# Tuning a minibinder for a Thalassospira receiver domain protein

The target is a cyclic-phosphate processing Receiver domain-containing protein from Thalassospira.

Target sequence: MTYSLFIDDERFPVDDKAIIVRSVEAAIAYVRENGAPRHVSFDNDLGPGKREGWEFARWLVEYDLDLRRLPEDFTFSVHSQNCVRGPYIEGTLNRYLCDRQSDFTD

Starting binder: SEAAEELLERFGDEFDEDQIEFVMEMDEDELLDFFAFVFETLANADLDEERRERYERVLEFLMEILRVFFGIDEEEIFEFLMERRR

Predicted structure:
């Protein structure tokens, strides 16, 4: 199944067909049960005391590492207004995906 | 620490305590990698003015941490960035 994932504790995606998850735990469970998303849109701040979107981004890197479970055309976006952690999510995923693309072209 | 309190005073208008602590817990390699990404984004990406200003403030913050806590000045940071282009 091809799907987009939207992780946010309150807001709604523009794409009304995106799967909404309200926590990192819910996001991980959904991916484990349903396979890799084609696109993920990240918020970072998911509520007081909750794990944050940057933690899910790192989980996705680990999810892909050995078996390349994310599709070759996987994309992401960051809709977080957190001016430190948003760029951190972008940096983490952009570097990983850029390095991964190099492996595909070898 | 006294240096952490000074960073909070200087950057607290833009960054809250959790954001500052997040970056301060990074090691030198993580900080340099994050700096490089922010710098490359500012140089290459099409950012609106608001996001550009936010990335500029993050860059300034990271540079200050590298200088204050790791003794890495602007020249050393630029050498690191040039090496990444090779």
């Amino acid at each position: 199944m091809t799907y987009s994932l939207f992780i946010d504790d309150e807001r709604f995606p523009v794409d009304d067909k995106a799967i909404i998850v309200r926590s990192v735990e819910a996001a991980i469970a959904y991916v484990r049960e349903n396979g890799a998303p084609r696109h993920v849109s990240f918020d970072n701040d998911l509520g007081p005391g909750k794990r944050e979107g940057w933690e899910f981004a790192r989980w996705l890197v680990e999810y892909d590492l050995d078996l390349r479970r994310l599709p070759e055309d996987f994309t992401f976006s960051v809709h977080s207004q957190n001016c430190v952690r948003g760029p951190y999510i972008e940096g983490t995923l952009n570097r990983y995906l850029c390095d991964r693309q190099s492996d595909f072209t070898d | 620490s006294e240096a952490a309190e000074e960073l909070l005073e200087r950057f607290g208008d833009e960054f809250d305590e959790d954001q500052i602590e997040f970056v301060m817990e990074m090691d030198e390699d993580e900080l340099l990698d994050f700096f490089a990404f922010v710098f490359e984004t500012l140089a290459n990406a099409d950012l609106d003015e608001e996001r550009r200003e936010r990335y500029e403030r993050v860059l300034e913050f990271l540079m200050e941490i590298l200088r204050v806590f790791f003794g890495i000045d602007e020249e050393e940071i630029f050498e690191f960035l040039m090496e990444r282009r090779r």

Every structure and every effect on binding described here is a computational prediction, not a measurement.

## 1. F22L

F22, on the binder's second helix, rests against target residues W54, R85 and Y88. It is changed to leucine, and the predicted outcome for binding is a decline. The mutant cannot be placed reliably on the target, so its contacts are unknown. Leucine may be too small to replace the broad aromatic ring.

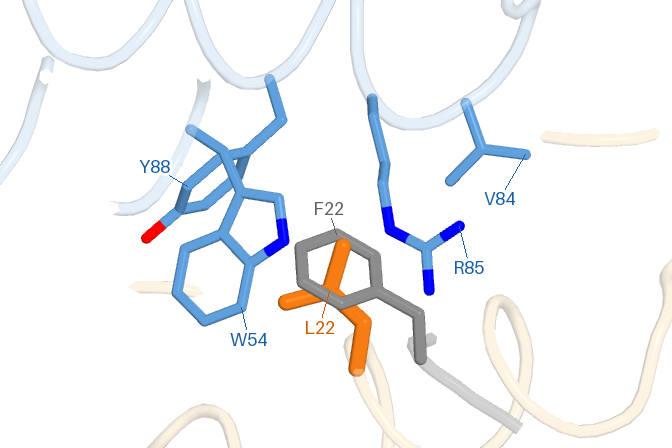
F22L beside target W54, V84, R85 and Y88, with the old side chain gray, the new one orange and target residues blue. These views use one predicted model apiece and draw its polar contacts as dashes; the text goes by what most predictions agree on, which may be fewer bonds.

## 2. F22D

Aspartate replaces the same ring, next to target W54, R85 and Y88. With F22D, the modelled binder grips the target worse, and its position is again uncertain. Aspartate could in principle pair with target R85, but a small charged group probably suits the aromatic neighbors poorly. F22 stays.

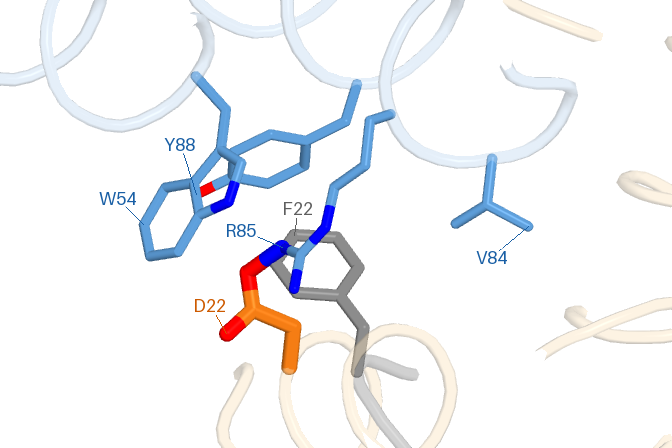
F22D beside target W54, V84, R85 and Y88.

## 3. Q19N

Binder Q19, also on helix 2, hydrogen bonds to target N82 and touches V84. After Q19N, the binder shows a predicted gain in affinity, and this mutant becomes the working design. Asparagine keeps both contacts and adds a hydrogen bond to target R85, although binder F37 loses touch with target E90. The shorter side chain seems to position its amide better.

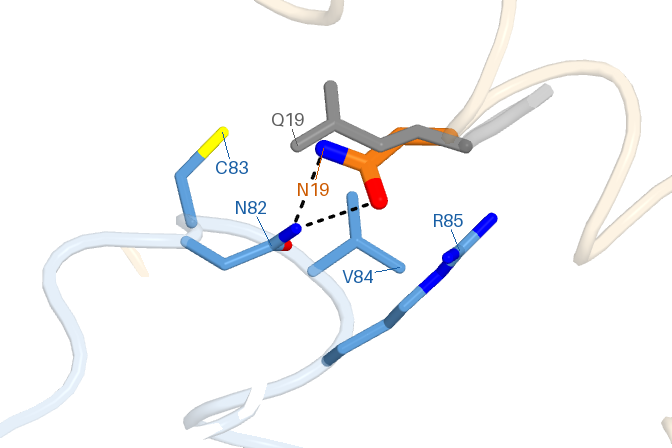
Q19N with target N82, C83, V84 and R85.

## 4. V58L

On binder helix 4, V58 only grazes target C83. Computed binding after V58L moves upward, and the mutation is kept. Leucine reaches target P87, and binder F37 regains its contact with target E90. The extra carbon likely closes a nonpolar gap that valine leaves open.

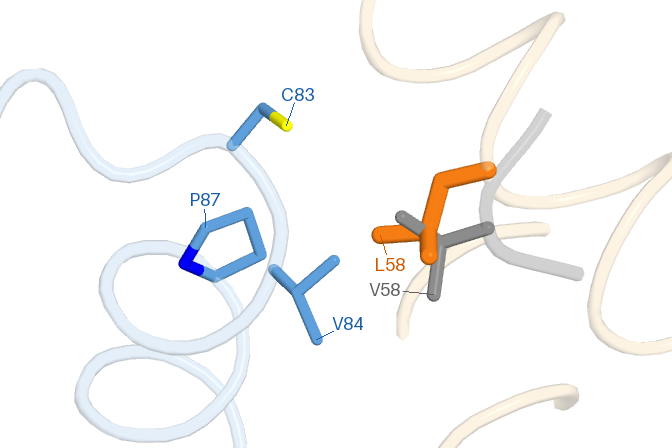
V58L near target C83, V84 and P87.

## 5. L58N

The new leucine, which lies against target P87, is swapped for asparagine. With L58N, the binder is expected to bind less tightly, so L58 stays. Asparagine hydrogen bonds to the backbone of target C83, and binder R54 also touches that cysteine, but the P87 contact goes. The hydrogen bond apparently cannot repay the lost packing and the cost of taking an amide out of water.

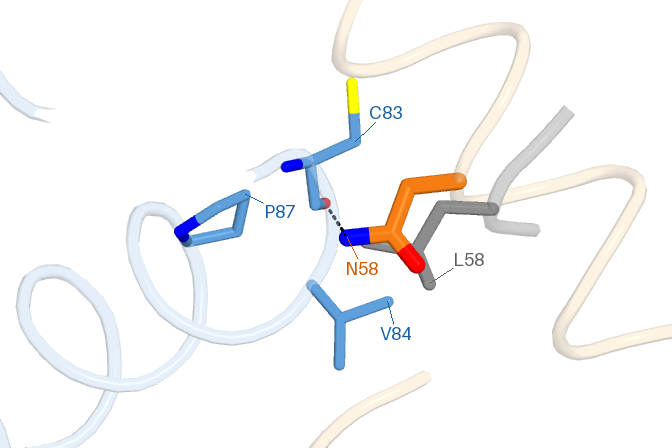
L58N near target C83, V84 and P87.

## 6. F37Y

F37, on binder helix 3, covers target P87, E90 and G91. It becomes tyrosine, and the predicted outcome is essentially no change. Y37 hydrogen bonds to target E90 and still touches E90 and G91, but leaves P87. Gain and loss may cancel, and the working design keeps F37.

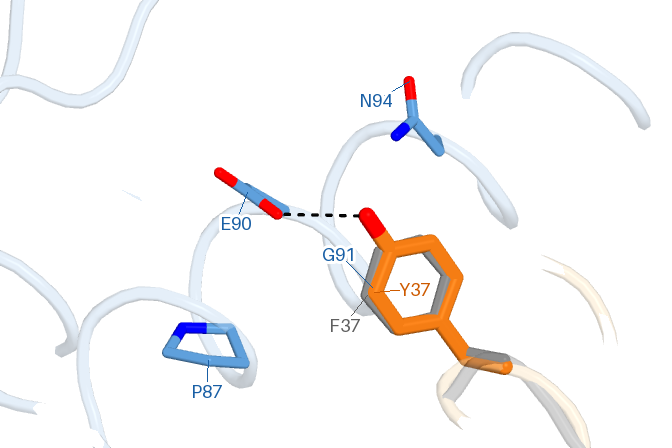
F37Y against target P87, E90, G91 and N94.

## 7. D16E and R54K

Binder loop residue D16 brushes target R85, while R54 on helix 4 has no lasting target contact. With D16E and R54K, the modelled grip is about the same. Neither new side chain engages the target steadily, and both preserve their charge, which may explain the tie. A salt bridge appears between binder D18 and target R85 without evident benefit. Neither mutation is kept.

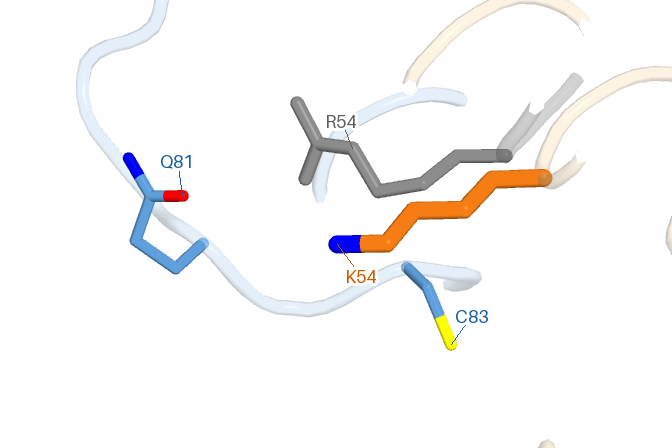
R54K near target Q81 and C83.

## 8. V23L, M26L and V68L

Three binder residues become leucine. V23 on helix 2 scarcely reaches target V84, loop residue M26 leans on target Y88, and V68 on helix 4 has no stable target contact. After these mutations, predicted affinity shows a gain over the working design, and all three carry forward.

L23 now sits against target V84, L26 holds on to Y88, and L68 still has no steady partner. Binder D18 gains a salt bridge to target R85. Meanwhile, binder N19 loses its hydrogen bond to target N82, D33 its salt bridge to target R95, and F37 its contact with target P87. Better coverage of V84 is a plausible cause, but no mutation is tested alone.

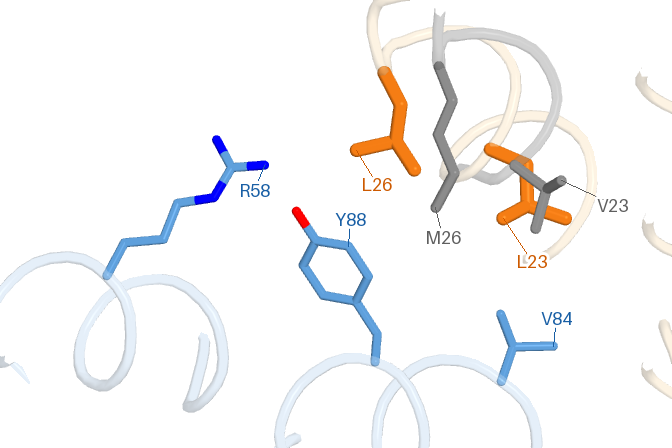
M26L and V23L with target R58, V84 and Y88.

## 9. E30D

E30, on binder helix 3, forms a salt bridge with target R58. Modelled binding after E30D moves upward, and the mutation joins the working design. Aspartate keeps the bridge while touching and hydrogen bonding to target Y88, and binder D33 pairs with target R95 again. The shorter acid probably fits more snugly here.

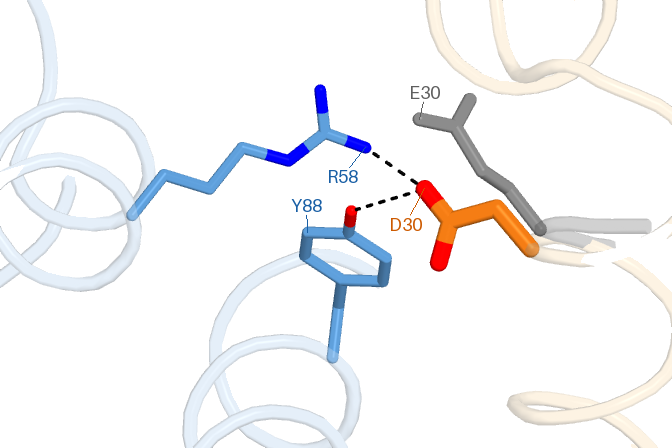
E30D with target R58 and Y88.

## 10. E14R, F22M and Y55P

Binder E14, on helix 1, grazes target C83, and F22 nestles among target W54, V84, R85 and Y88. Binder Y55, on helix 4, touches target P87 and hydrogen bonds to E90. With E14R, F22M and Y55P, the binder is expected to bind far less tightly, and the mutant is dropped.

No dependable bound structure emerges. Proline tends to disrupt helices, and methionine removes the ring at position 22, so both are suspects. Their effects cannot be separated from each other or from the charge reversal at position 14.

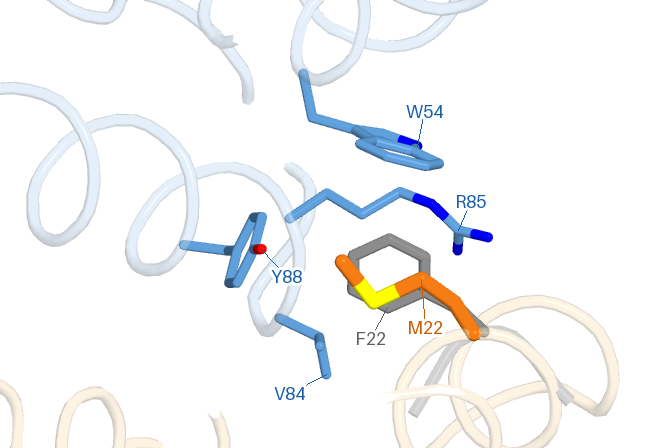
F22M beside target W54, V84, R85 and Y88.

## 11. E75A

E75, on binder helix 5, makes no persistent contact with the target. It is trimmed to alanine, and the computed outcome is no real change. Alanine makes no contact either, and the site is probably too remote to matter. E75 stays.

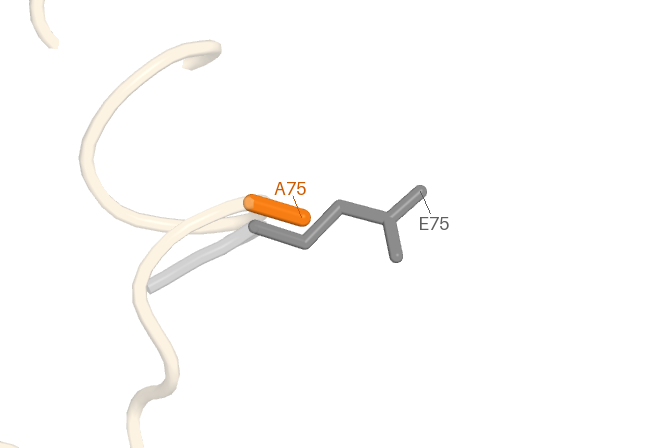
E75A, with no target residue close enough to draw.

## 12. Y55F

Binder Y55 sets its ring against target P87 and hydrogen bonds to target E90. With Y55F, the binder is predicted to grip about as well as before. Phenylalanine loses the hydrogen bond but keeps the P87 contact, and binder L58 picks up target V84. This suggests that the ring matters more than the hydroxyl. The working design retains Y55.

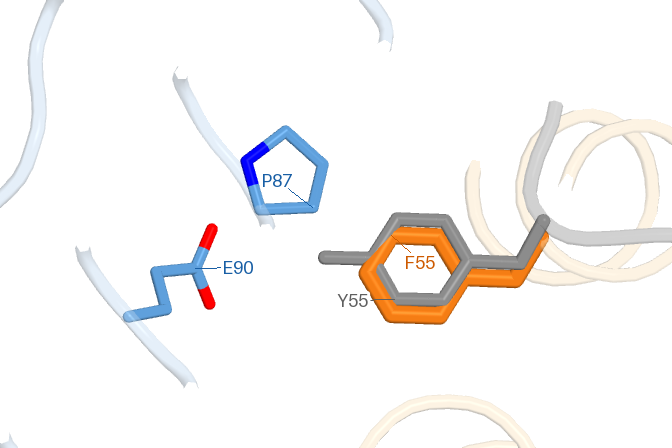
Y55F with target P87 and E90.

## 13. F22L

Leucine is tried at binder position 22 in the current working design, where phenylalanine touches target W54, V84, R85 and Y88. After F22L, the binder shows a large loss in predicted affinity, so F22 remains.

Leucine reaches target W54 and R85 but misses V84 and Y88. Binder D30 also lets go of target Y88, and D18 loses its salt bridge to target R85, although N19 gains a hydrogen bond there. The flat ring appears to span this patch, and perhaps steady its neighbors, in a way leucine cannot.

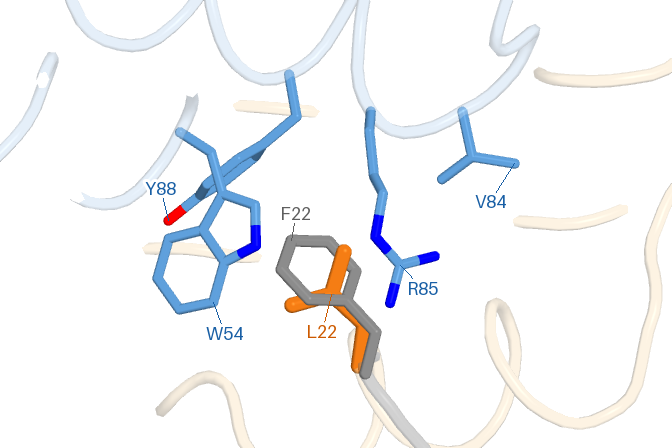
F22L among target W54, V84, R85 and Y88.

## 14. R54N and F61L

Neither R54 nor F61, both on binder helix 4, holds a steady target contact. After R54N and F61L, predicted binding moves upward, and both are kept.

N54 hydrogen bonds to the backbone of target C83, while L61 stays out of regular contact. Binder N19 regains hydrogen bonds to target N82 and R85, whereas D30 parts from target Y88 and F34 from target V84. A short amide may suit this target loop better than arginine or lysine, but F61L could also contribute by adjusting the binder's own packing.

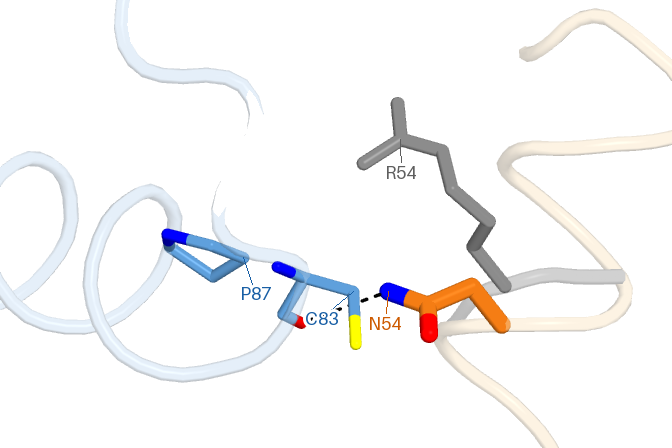
R54N near target C83 and P87.

## 15. F37Y

Binder F37 now lies across target P87, E90, G91 and N94. With F37Y, the binder is expected to bind about as tightly. Tyrosine gains a hydrogen bond to target E90 and gives up P87 and N94, which again looks like an even trade. F37 stays.

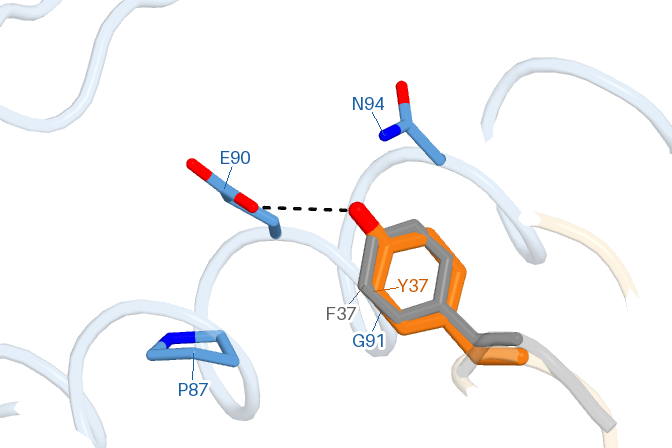
F37Y with target P87, E90, G91 and N94.

## 16. A4G

A4, on binder helix 1, has no lasting contact with the target. It is changed to glycine, and predicted binding is effectively unchanged. Glycine makes no contact either. It usually weakens helices, but may be tolerated this near the chain's end. The mutation is not kept.

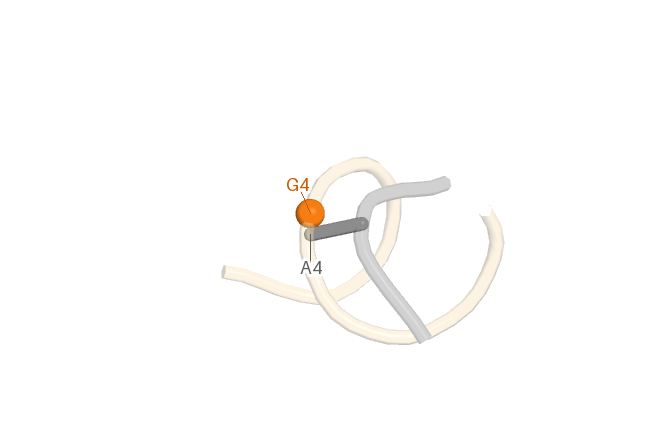
A4G, with no target residue near enough to show.

## 17. F37Y and M82R

Binder F37 covers target P87, E90, G91 and N94, while M82 on binder helix 5 has no stable target partner. With F37Y and M82R, the modelled grip is about the same, and neither is adopted. Y37 hydrogen bonds to target E90 and keeps all those contacts except P87, while R82 finds no steady partner. Even with N94 retained, the hydroxyl seems to offer no net advantage.

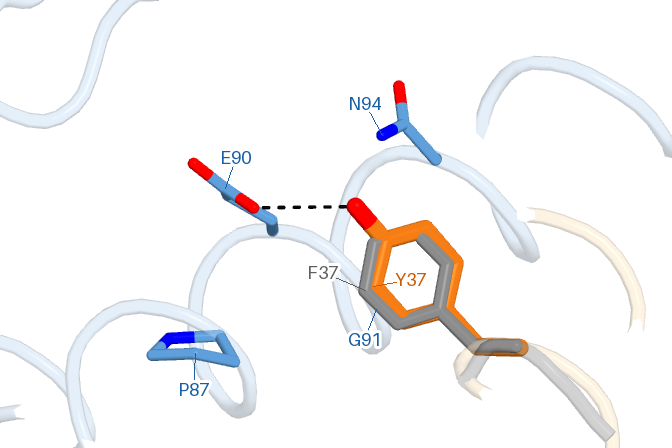
F37Y alongside target P87, E90, G91 and N94.

## 18. R86Q

R86, at the binder's tail, does not consistently touch the target. After R86Q, computed affinity is on par with the working design. Glutamine is similarly unengaged, which likely explains the tie, and R86 stays.

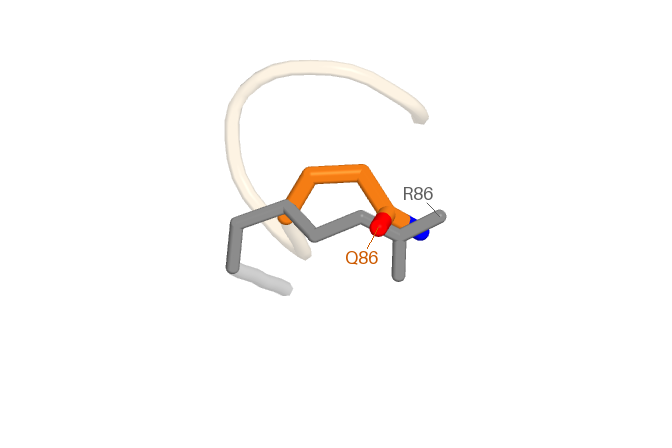
R86Q, with no target residue within drawing range.

## What this target wants from a binder

The best design is mutant 14, which carries Q19N, V23L, M26L, E30D, R54N, V58L, F61L and V68L. It is predicted to bind far better than the starting binder, with a confidently modelled interface.

Final binder: SEAAEELLERFGDEFDEDNIEFLMELDEDDLLDFFAFVFETLANADLDEERRENYERLLELLMEILRLFFGIDEEEIFEFLMERRR

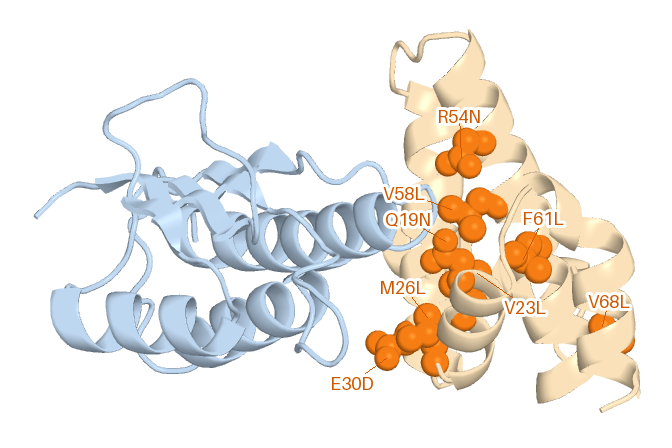
The final complex, with the target pale blue, the binder pale orange and side chains that differ from the start as orange spheres.

The predictions favor a nonpolar center built around binder F22, whose ring meets target W54, R85 and Y88. Binder F15, L23 and L58 gather around target V84, L26 and F34 cover target Y88, and F34, F37 and Y55 cover target P87. Leucine does better than valine at position 58, while phenylalanine and tyrosine serve about equally at 37 and 55.

Around that center, the predictions favor short polar side chains. These are asparagine at 19 for target N82 and R85, aspartate at 30 for target R58, and asparagine at 54 for the backbone of target C83. The support for N54, like that for L23 and L26, comes only from combined mutations. Binder D18 and R51 add salt bridges to target R85 and E90, respectively.

The predictions argue against leucine or aspartate at 22 and against asparagine at 58. Methionine at 22 and proline at 55 are also suspect, though neither is tested alone. An extra hydrogen bond brings no predicted gain at 37 or 58, where it costs contact with target P87, and the substitutions at outlying binder positions 4, 75 and 86 make little difference.